The target was cytokinin riboside 5'-monophosphate phosphoribohydrolase from Alteribacillus.

Target sequence: MKSLTVFCGSSEGNELGHVRAAKKFGQIAASYGVEIVYGGSSTGLMGAIADGALNAGGKVTGIIPEDLMPREIAHQNLTQLISVKSMHERKMCMYERGHAFVALPGGIGTLEEFMEVLTWGAVGHHHKPCALYNVDHYYDPLKDLLEHMVEQGFLARTVKENIIIEDDPDLLLSKLIGIKEEN

Starting minibinder sequence: DLKEIREKIEELLKSIDILEEAIKKSDDKKAEQRLENLAALRRRLQFIKNDIDKNPDPDDHSDEEIEDYKEAGRGIERLIIAILKQFEKNQ

Computed backbone of the complex, before any changes:
Amino acid sequence: MKSLTVFCGSSEGNELGHVRAAKKFGQIAASYGVEIVYGGSSTGLMGAIADGALNAGGKVTGIIPEDLMPREIAHQNLTQLISVKSMHERKMCMYERGHAFVALPGGIGTLEEFMEVLTWGAVGHHHKPCALYNVDHYYDPLKDLLEHMVEQGFLARTVKENIIIEDDPDLLLSKLIGIKEEN
Amino acid sequence: DLKEIREKIEELLKSIDILEEAIKKSDDKKAEQRLENLAALRRRLQFIKNDIDKNPDPDDHSDEEIEDYKEAGRGIERLIIAILKQFEKNQ
Repeated sequence: MKSLTVFCGSSEGNELGHVRAAKKFGQIAASYGVEIVYGGSSTGLMGAIADGALNAGGKVTGIIPEDLMPREIAHQNLTQLISVKSMHERKMCMYERGHAFVALPGGIGTLEEFMEVLTWGAVGHHHKPCALYNVDHYYDPLKDLLEHMVEQGFLARTVKENIIIEDDPDLLLSKLIGIKEEN
Repeated sequence: DLKEIREKIEELLKSIDILEEAIKKSDDKKAEQRLENLAALRRRLQFIKNDIDKNPDPDDHSDEEIEDYKEAGRGIERLIIAILKQFEKNQ
């Protein structure tokens, strides 16, 4: 696995721990030799993960629509910044360039992006790993909702079980790379 | 202690060297994937070792960072063992 597409909040959220965890995640991804592919912003958790990866000598590719490239938002020090014409093209570019997908904490937009790639995997359009970085149990309510969907017959258990959900970034990244732990 | 962490990392890097040599000499159909996985673990260990070598004073690291390095070492050791066991089953 060479590149990881990251979906996360453009804000910092209410907890300083989320910003620190995003920065640490970026650093750890870089230390495994994994490129970060993300939305290109310098703010919030997006900026934090990019900074963490770059400070560790990692590669970071940002993908930003042309009408959202004001100097104050776009990250100025990325390895690569790709300009696209629309939000739809941004999502497609992020989808195509990532060998795996991870959601860090974020709002409705983060979940929309994550659920889209999860759905495409479930219907067989790709076989890329999908993960939730469960820092401070942020995604425990979503885990419960997904299990409820399985119990009610709306989600295949295999689809839910294939989602990588970890609060330890080293363990999460090793699973995304494809390293399995045995007893 | 950073010294103990660094010593453990050196031990793990040597274990990766030995396992990589064994895999390269084998007819294992999964050899390429196992070597790629070991290379990723080596990069993580090398990063930690380099950070310790650049910042050898324990006071330049938070307690949380030191604990994270310890846990990374333990986790990577388990993954090396898992790769070894998978390799041995395919012999």

All structures and effects described here were predicted rather than measured, and real binding may differ.

The first candidate carried Ala72Lys, in the binder's third helix, and predicted binding was greatly reduced. Alanine had only grazed the target's Asp170. Although lysine could in principle pair with that carboxylate, the binder could no longer be placed reliably on the target, so the starting design was kept.

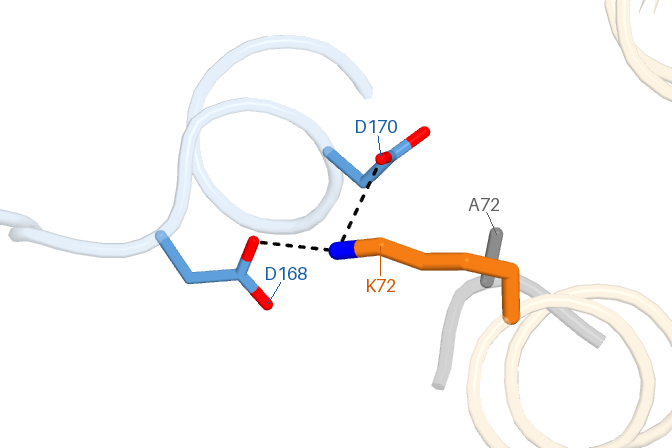
Ala72Lys near target Asp168 and Asp170, with the old side chain in gray, the new one in orange and target residues in blue. These views use one predicted model apiece and draw its polar contacts as dashes; some don't hold up in repeat predictions, and the text doesn't count them.

Ala72Leu, at the same position, was computed to be highly unfavorable. The light touch on the target's Asp170 again gave way to an uncertain complex. Since a charged and a hydrophobic replacement fared alike, the likely problem was their size.

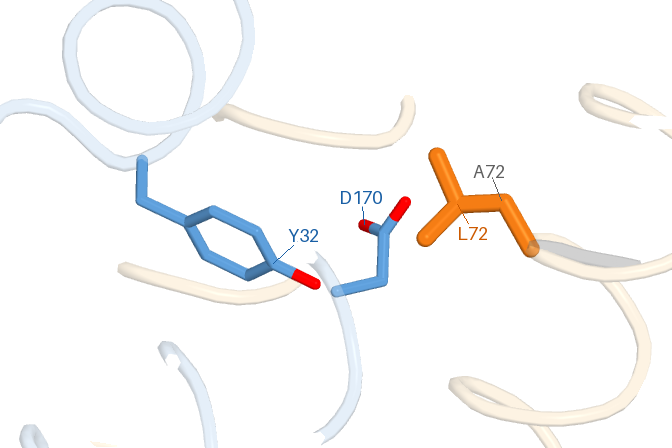
Ala72Leu superimposed on the earlier design's pose, with target Tyr32 and Asp170.

With Arg44Asp, in the second helix, predicted affinity fell steeply. Arginine had lain against the target's Ile28 and Tyr32, hydrogen-bonded to its Ser31 and formed a salt bridge with its Asp170. The candidate had no well-defined binding mode, plausibly because aspartate was too short to span these partners and would repel Asp170.

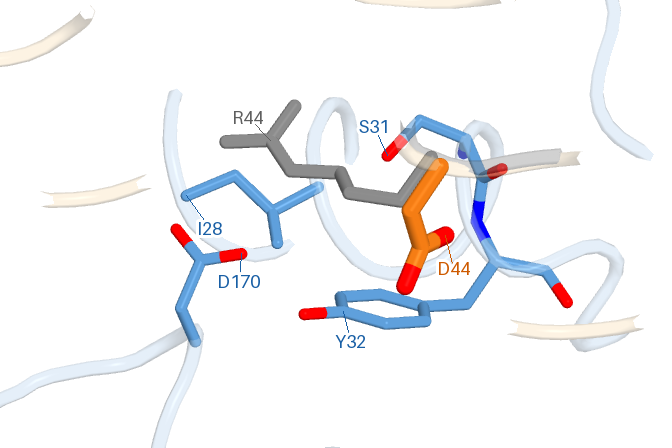
Arg44Asp superimposed on the earlier design's pose, with target Ile28, Ser31, Tyr32 and Asp170.

The predicted effect of Asn37Phe, also in the second helix, was positive. Asparagine had rested against the target's Ile179, whereas phenylalanine covered Ile177 and Gly178 as well. A broad nonpolar ring probably suited this hydrophobic stretch better than a small amide did. This candidate became the best design so far, and Phe37 was carried forward.

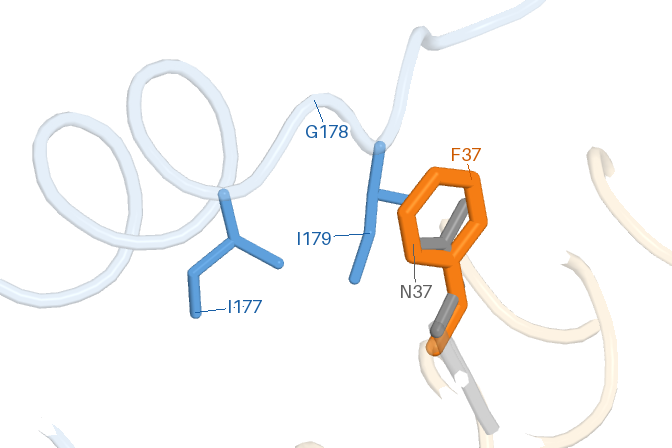
Asn37Phe beside target Ile177, Gly178 and Ile179.

Ile83Val shortened a third-helix side chain by one carbon, and predicted binding was sharply reduced. Isoleucine had brushed the target's Ile179, while valine made no lasting contact. The binder's Leu41 and Leu79 also lost their hold on Ile179. New contacts, from binder Ala40 to target Ile177 and from binder Gln86 and Lys89 to target Glu182, apparently did not compensate, so the small deletion may have acted by rearranging nearby packing.

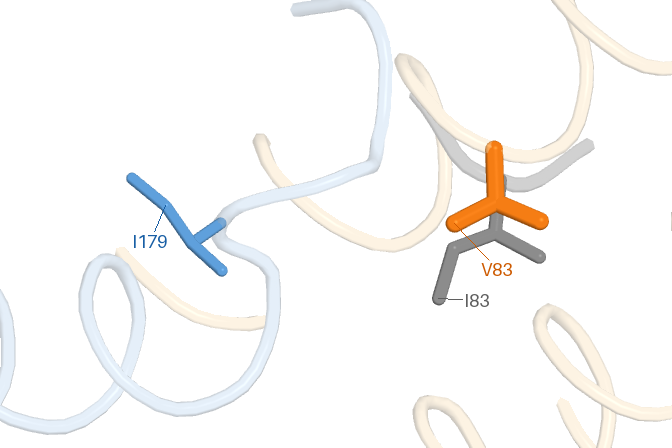
Ile83Val beside target Ile179.

Leu79Asp, one turn away on that helix, had a strongly negative predicted effect. Leucine had sat against the target's Ile179 and Glu181, and with aspartate no dependable complex emerged. A carboxylate would be expected to fit poorly between a hydrocarbon side chain and another acid.

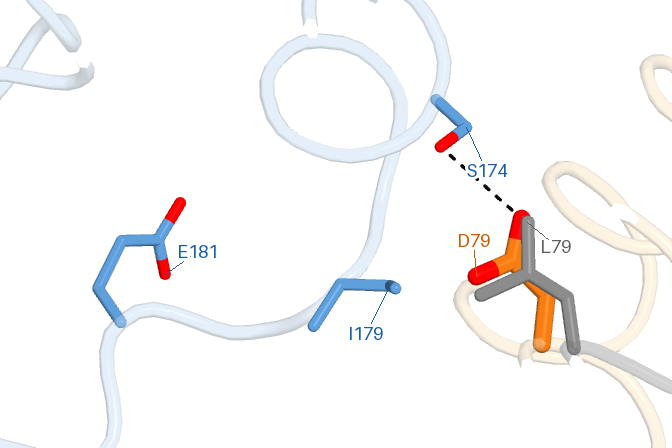
Leu79Asp with target Ser174, Ile179 and Glu181.

Predicted affinity fell a long way with Phe37Leu. Leucine retained the contact with the target's Ile177 but exchanged Gly178 and Ile179 for Ser174. The binder's Leu41 and Leu79 left Ile179 too, and its Arg78 lost a salt bridge to target Glu181. In return, binder Ala40 met Ile177, and binder Gln33 and Glu36 hydrogen-bonded to the target backbone at Gly178 and Met1, respectively. Hydrophobicity alone therefore seemed insufficient at position 37, where the ring's size or flatness may have mattered. Phenylalanine stayed.

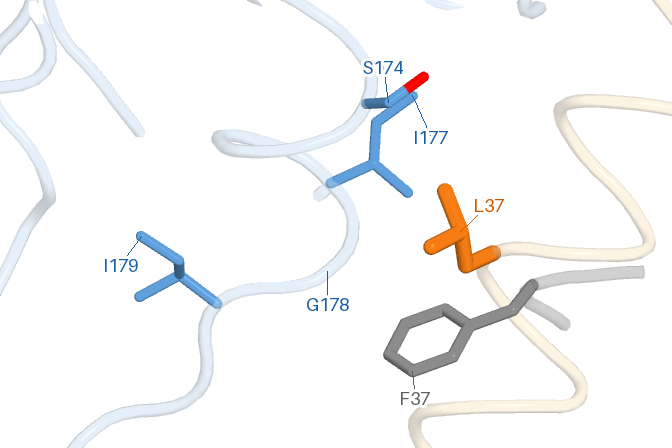
Phe37Leu with target Ser174, Ile177, Gly178 and Ile179.

Arg78Ile, in the third helix, was computed to be unfavorable. Arginine's salt bridge to the target's Glu181 disappeared, and isoleucine found no stable partner. The binder shifted, bringing its Ala40 onto target Ile177 while its Phe37, Leu41 and Leu79 came away from target Ile179. The charge pair may have helped hold the earlier arrangement.

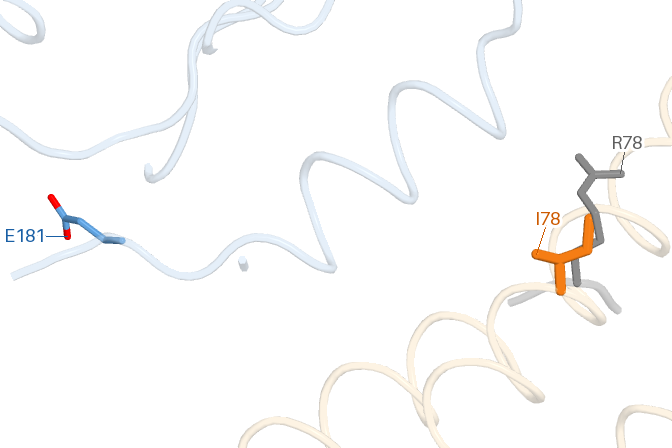
Arg78Ile beside target Glu181.

For Arg78Tyr, the predicted effect was very negative. Tyrosine can donate a hydrogen bond but lacks the charge that had paired with the target's Glu181, and the binder's position became uncertain. Both replacements suggested that this design depended on a positive charge near that glutamate, and Arg78 remained.

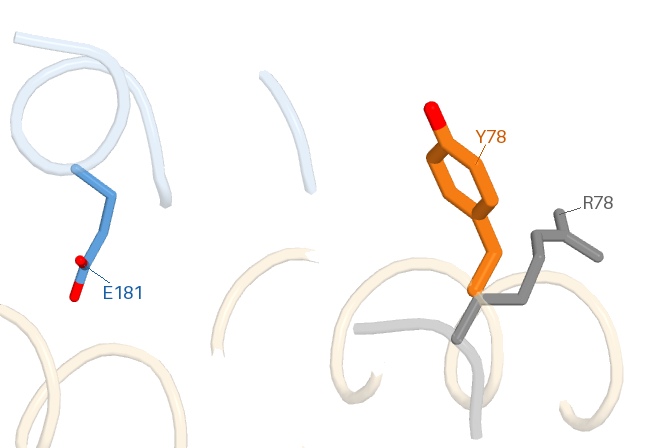
Arg78Tyr beside target Glu181.

Leu79Gly greatly reduced predicted binding. It removed the side chain that had met the target's Ile179 and Glu181, leaving no convincing bound arrangement. Because glycine is uncharged, repulsion could not explain both results at this position. Lost nonpolar packing or a less stable helix could, as glycine and aspartate are both poorer helix formers than leucine.

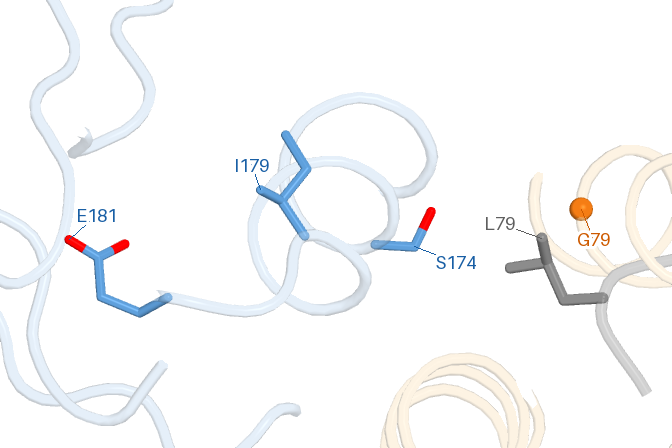
Leu79Gly with target Ser174, Ile179 and Glu181.

Asp68Glu lengthened a third-helix side chain by one carbon, and predicted affinity rose sharply. Aspartate had formed a salt bridge with the target's Lys24. Glutamate kept it and also nestled against Lys24 and target Ile28, while the binder's Glu65 gained its own bridge to that lysine. The extra reach seemed to outweigh the nearby like charge of target Asp170. This candidate, with Phe37 and Glu68, became the best design so far.

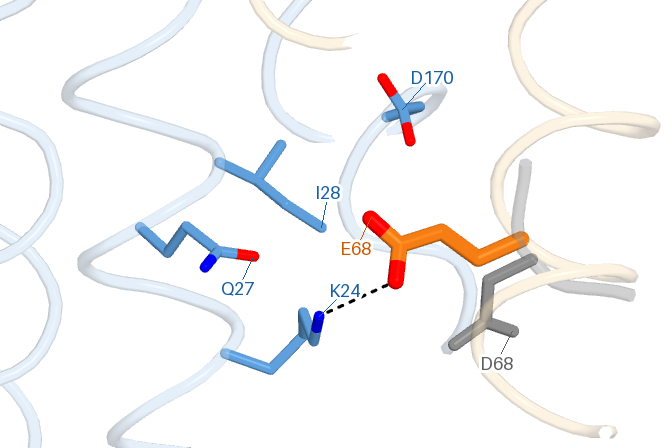
Asp68Glu with target Lys24, Gln27, Ile28 and Asp170.

Phe47Leu, in the second helix, was computed to be strongly unfavorable. The ring had lain across the target's Gln27, Ser31 and Ala56, and without it the binder had no clear placement. The smaller, branched leucine probably could not cover the same surface.

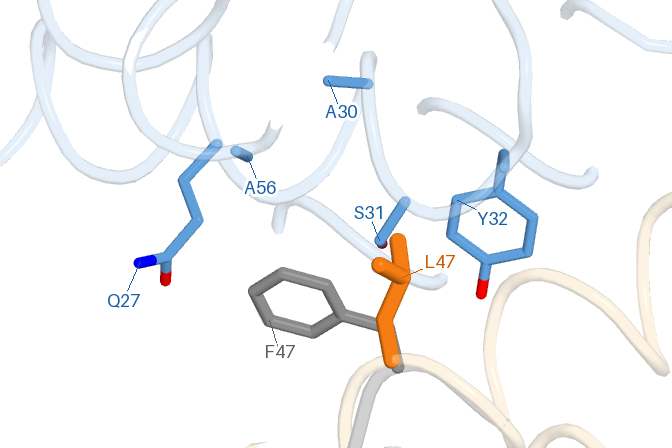
Phe47Leu superimposed on the earlier design's pose, with target Gln27, Ala30, Ser31, Tyr32 and Ala56.

The mutation Arg44His had a large negative predicted effect. Arginine's network with the target's Ile28, Ser31, Tyr32 and Asp170 gave way to a poorly defined complex. Histidine is shorter and mostly neutral, so, like aspartate, it presumably lacked the reach and positive charge that suited this site.

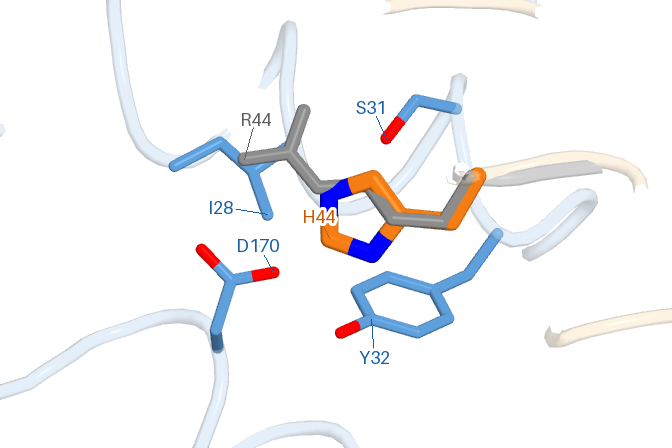
Arg44His superimposed on the earlier design's pose, with target Ile28, Ser31, Tyr32 and Asp170.

Lys70Asp reversed a charge on the third helix, and predicted binding was essentially unchanged. Neither residue made persistent contact with the target, which probably explained the tolerance. The mutation was not carried forward.

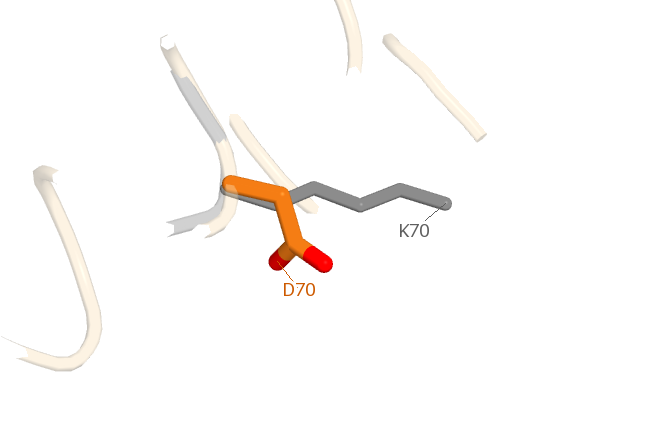
Lys70Asp, with no target residue near enough to be drawn.

Predicted binding was improved by Gln86Arg, near the end of the third helix. In the best design so far, glutamine had only skimmed the target's Lys180. Arginine formed a salt bridge with target Glu181 and leaned against the adjacent Glu182. The binder shifted, and its loop residue Lys30 hydrogen-bonded to the target backbone at Lys180, Glu181 and Asn183. Meanwhile binder Phe37 and Leu41 left target Ile179, and binder Arg78 lost its bridge to Glu181. Similar losses had accompanied poorer candidates, but here Arg86 appeared to take over the charge pairing, with the new hydrogen bonds perhaps adding support. Arg86 joined Phe37 and Glu68 in the best design so far.

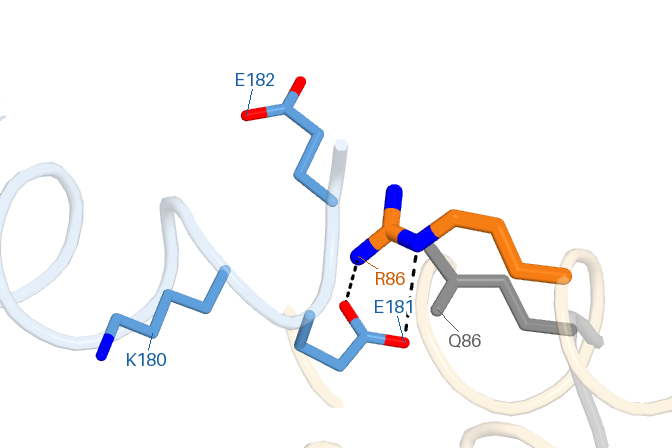
Gln86Arg with target Lys180, Glu181 and Glu182.

Glu68Asp restored the starting residue at position 68, and predicted affinity fell markedly. The salt bridge to the target's Lys24 survived, but the packing against Lys24 and target Ile28 did not, and the binder's Glu64 replaced Glu65 as the lysine's other partner. With charge conserved, the reversion supported the inference that side-chain length mattered.

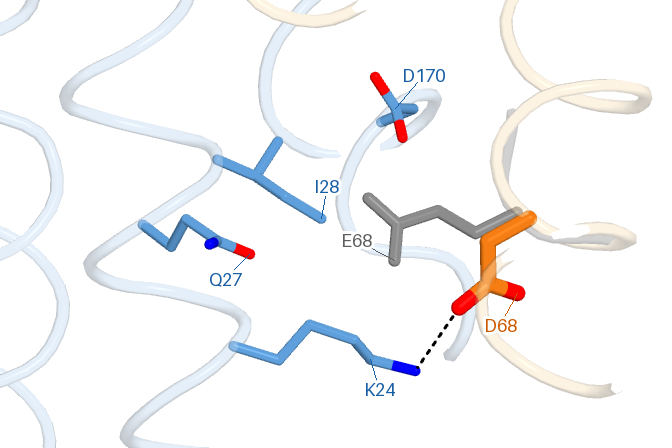
Glu68Asp with target Lys24, Gln27, Ile28 and Asp170.

Glu68Lys was computed to be very unfavorable. It put a positive charge where glutamate had paired with the target's Lys24, and no trustworthy complex was obtained. Length without the complementary charge seemed inadequate, and Glu68 was retained.

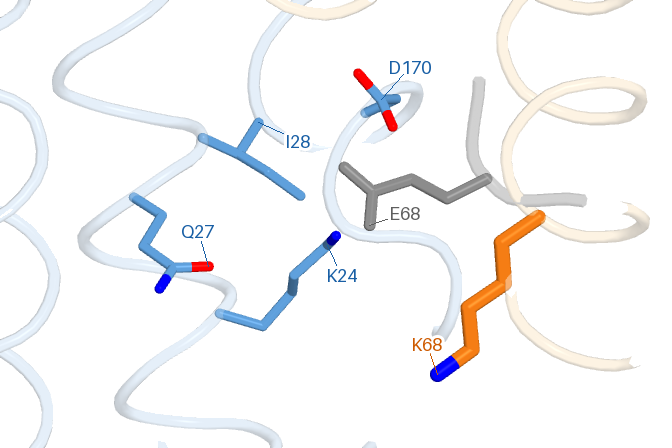
Glu68Lys with target Lys24, Gln27, Ile28 and Asp170.

The best design overall combined Asn37Phe, Asp68Glu and Gln86Arg. Its predicted binding was greatly improved over the start, and its interface was modelled with confidence.

Final sequence: DLKEIREKIEELLKSIDILEEAIKKSDDKKAEQRLEFLAALRRRLQFIKNDIDKNPDPDDHSDEEIEEYKEAGRGIERLIIAILKRFEKNQ

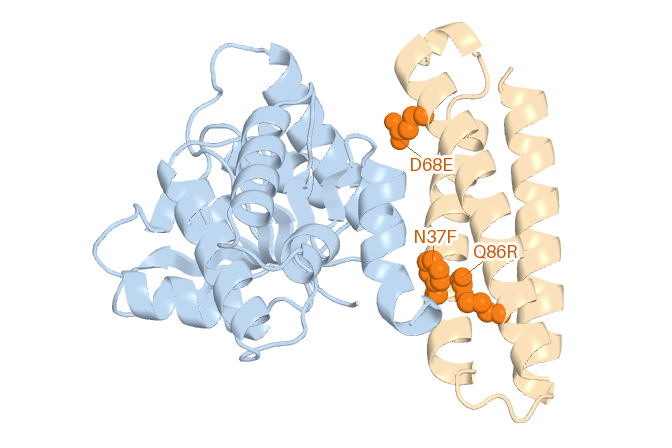
The whole final complex, with the target in pale blue, the binder in pale orange and the side chains that differ from the start as orange spheres.

Taken together, the predictions favored a binder that engaged two neighboring regions of the target. At the target helix bearing Lys24, Ile28, Ser31 and Tyr32, they favored long side chains that combined packing with charge pairing: glutamate at binder position 68, facing Lys24, and arginine at 44, reaching across to target Asp170. Phenylalanine at 47 supplied a broad contact surface, supported in the final model by the binder's Arg43 and Glu65. At the target's C-terminal end, they favored phenylalanine at 37, against Ile177 and Gly178, and a positive charge near Glu181, supplied first by binder Arg78 and finally by Arg86 and Arg34, with binder Lys30 holding the nearby target backbone.

The predictions disfavored larger residues in place of the binder's Ala72, leucine in place of either interface phenylalanine, and shorter or oppositely charged side chains at 44 and 68. They also favored keeping Arg78, Leu79 and Ile83, although these were tested only before the shift that came with Arg86. At this interface even conservative substitutions called for care, since a single carbon could greatly alter predicted binding, while a charge reversal away from the contacts made little difference.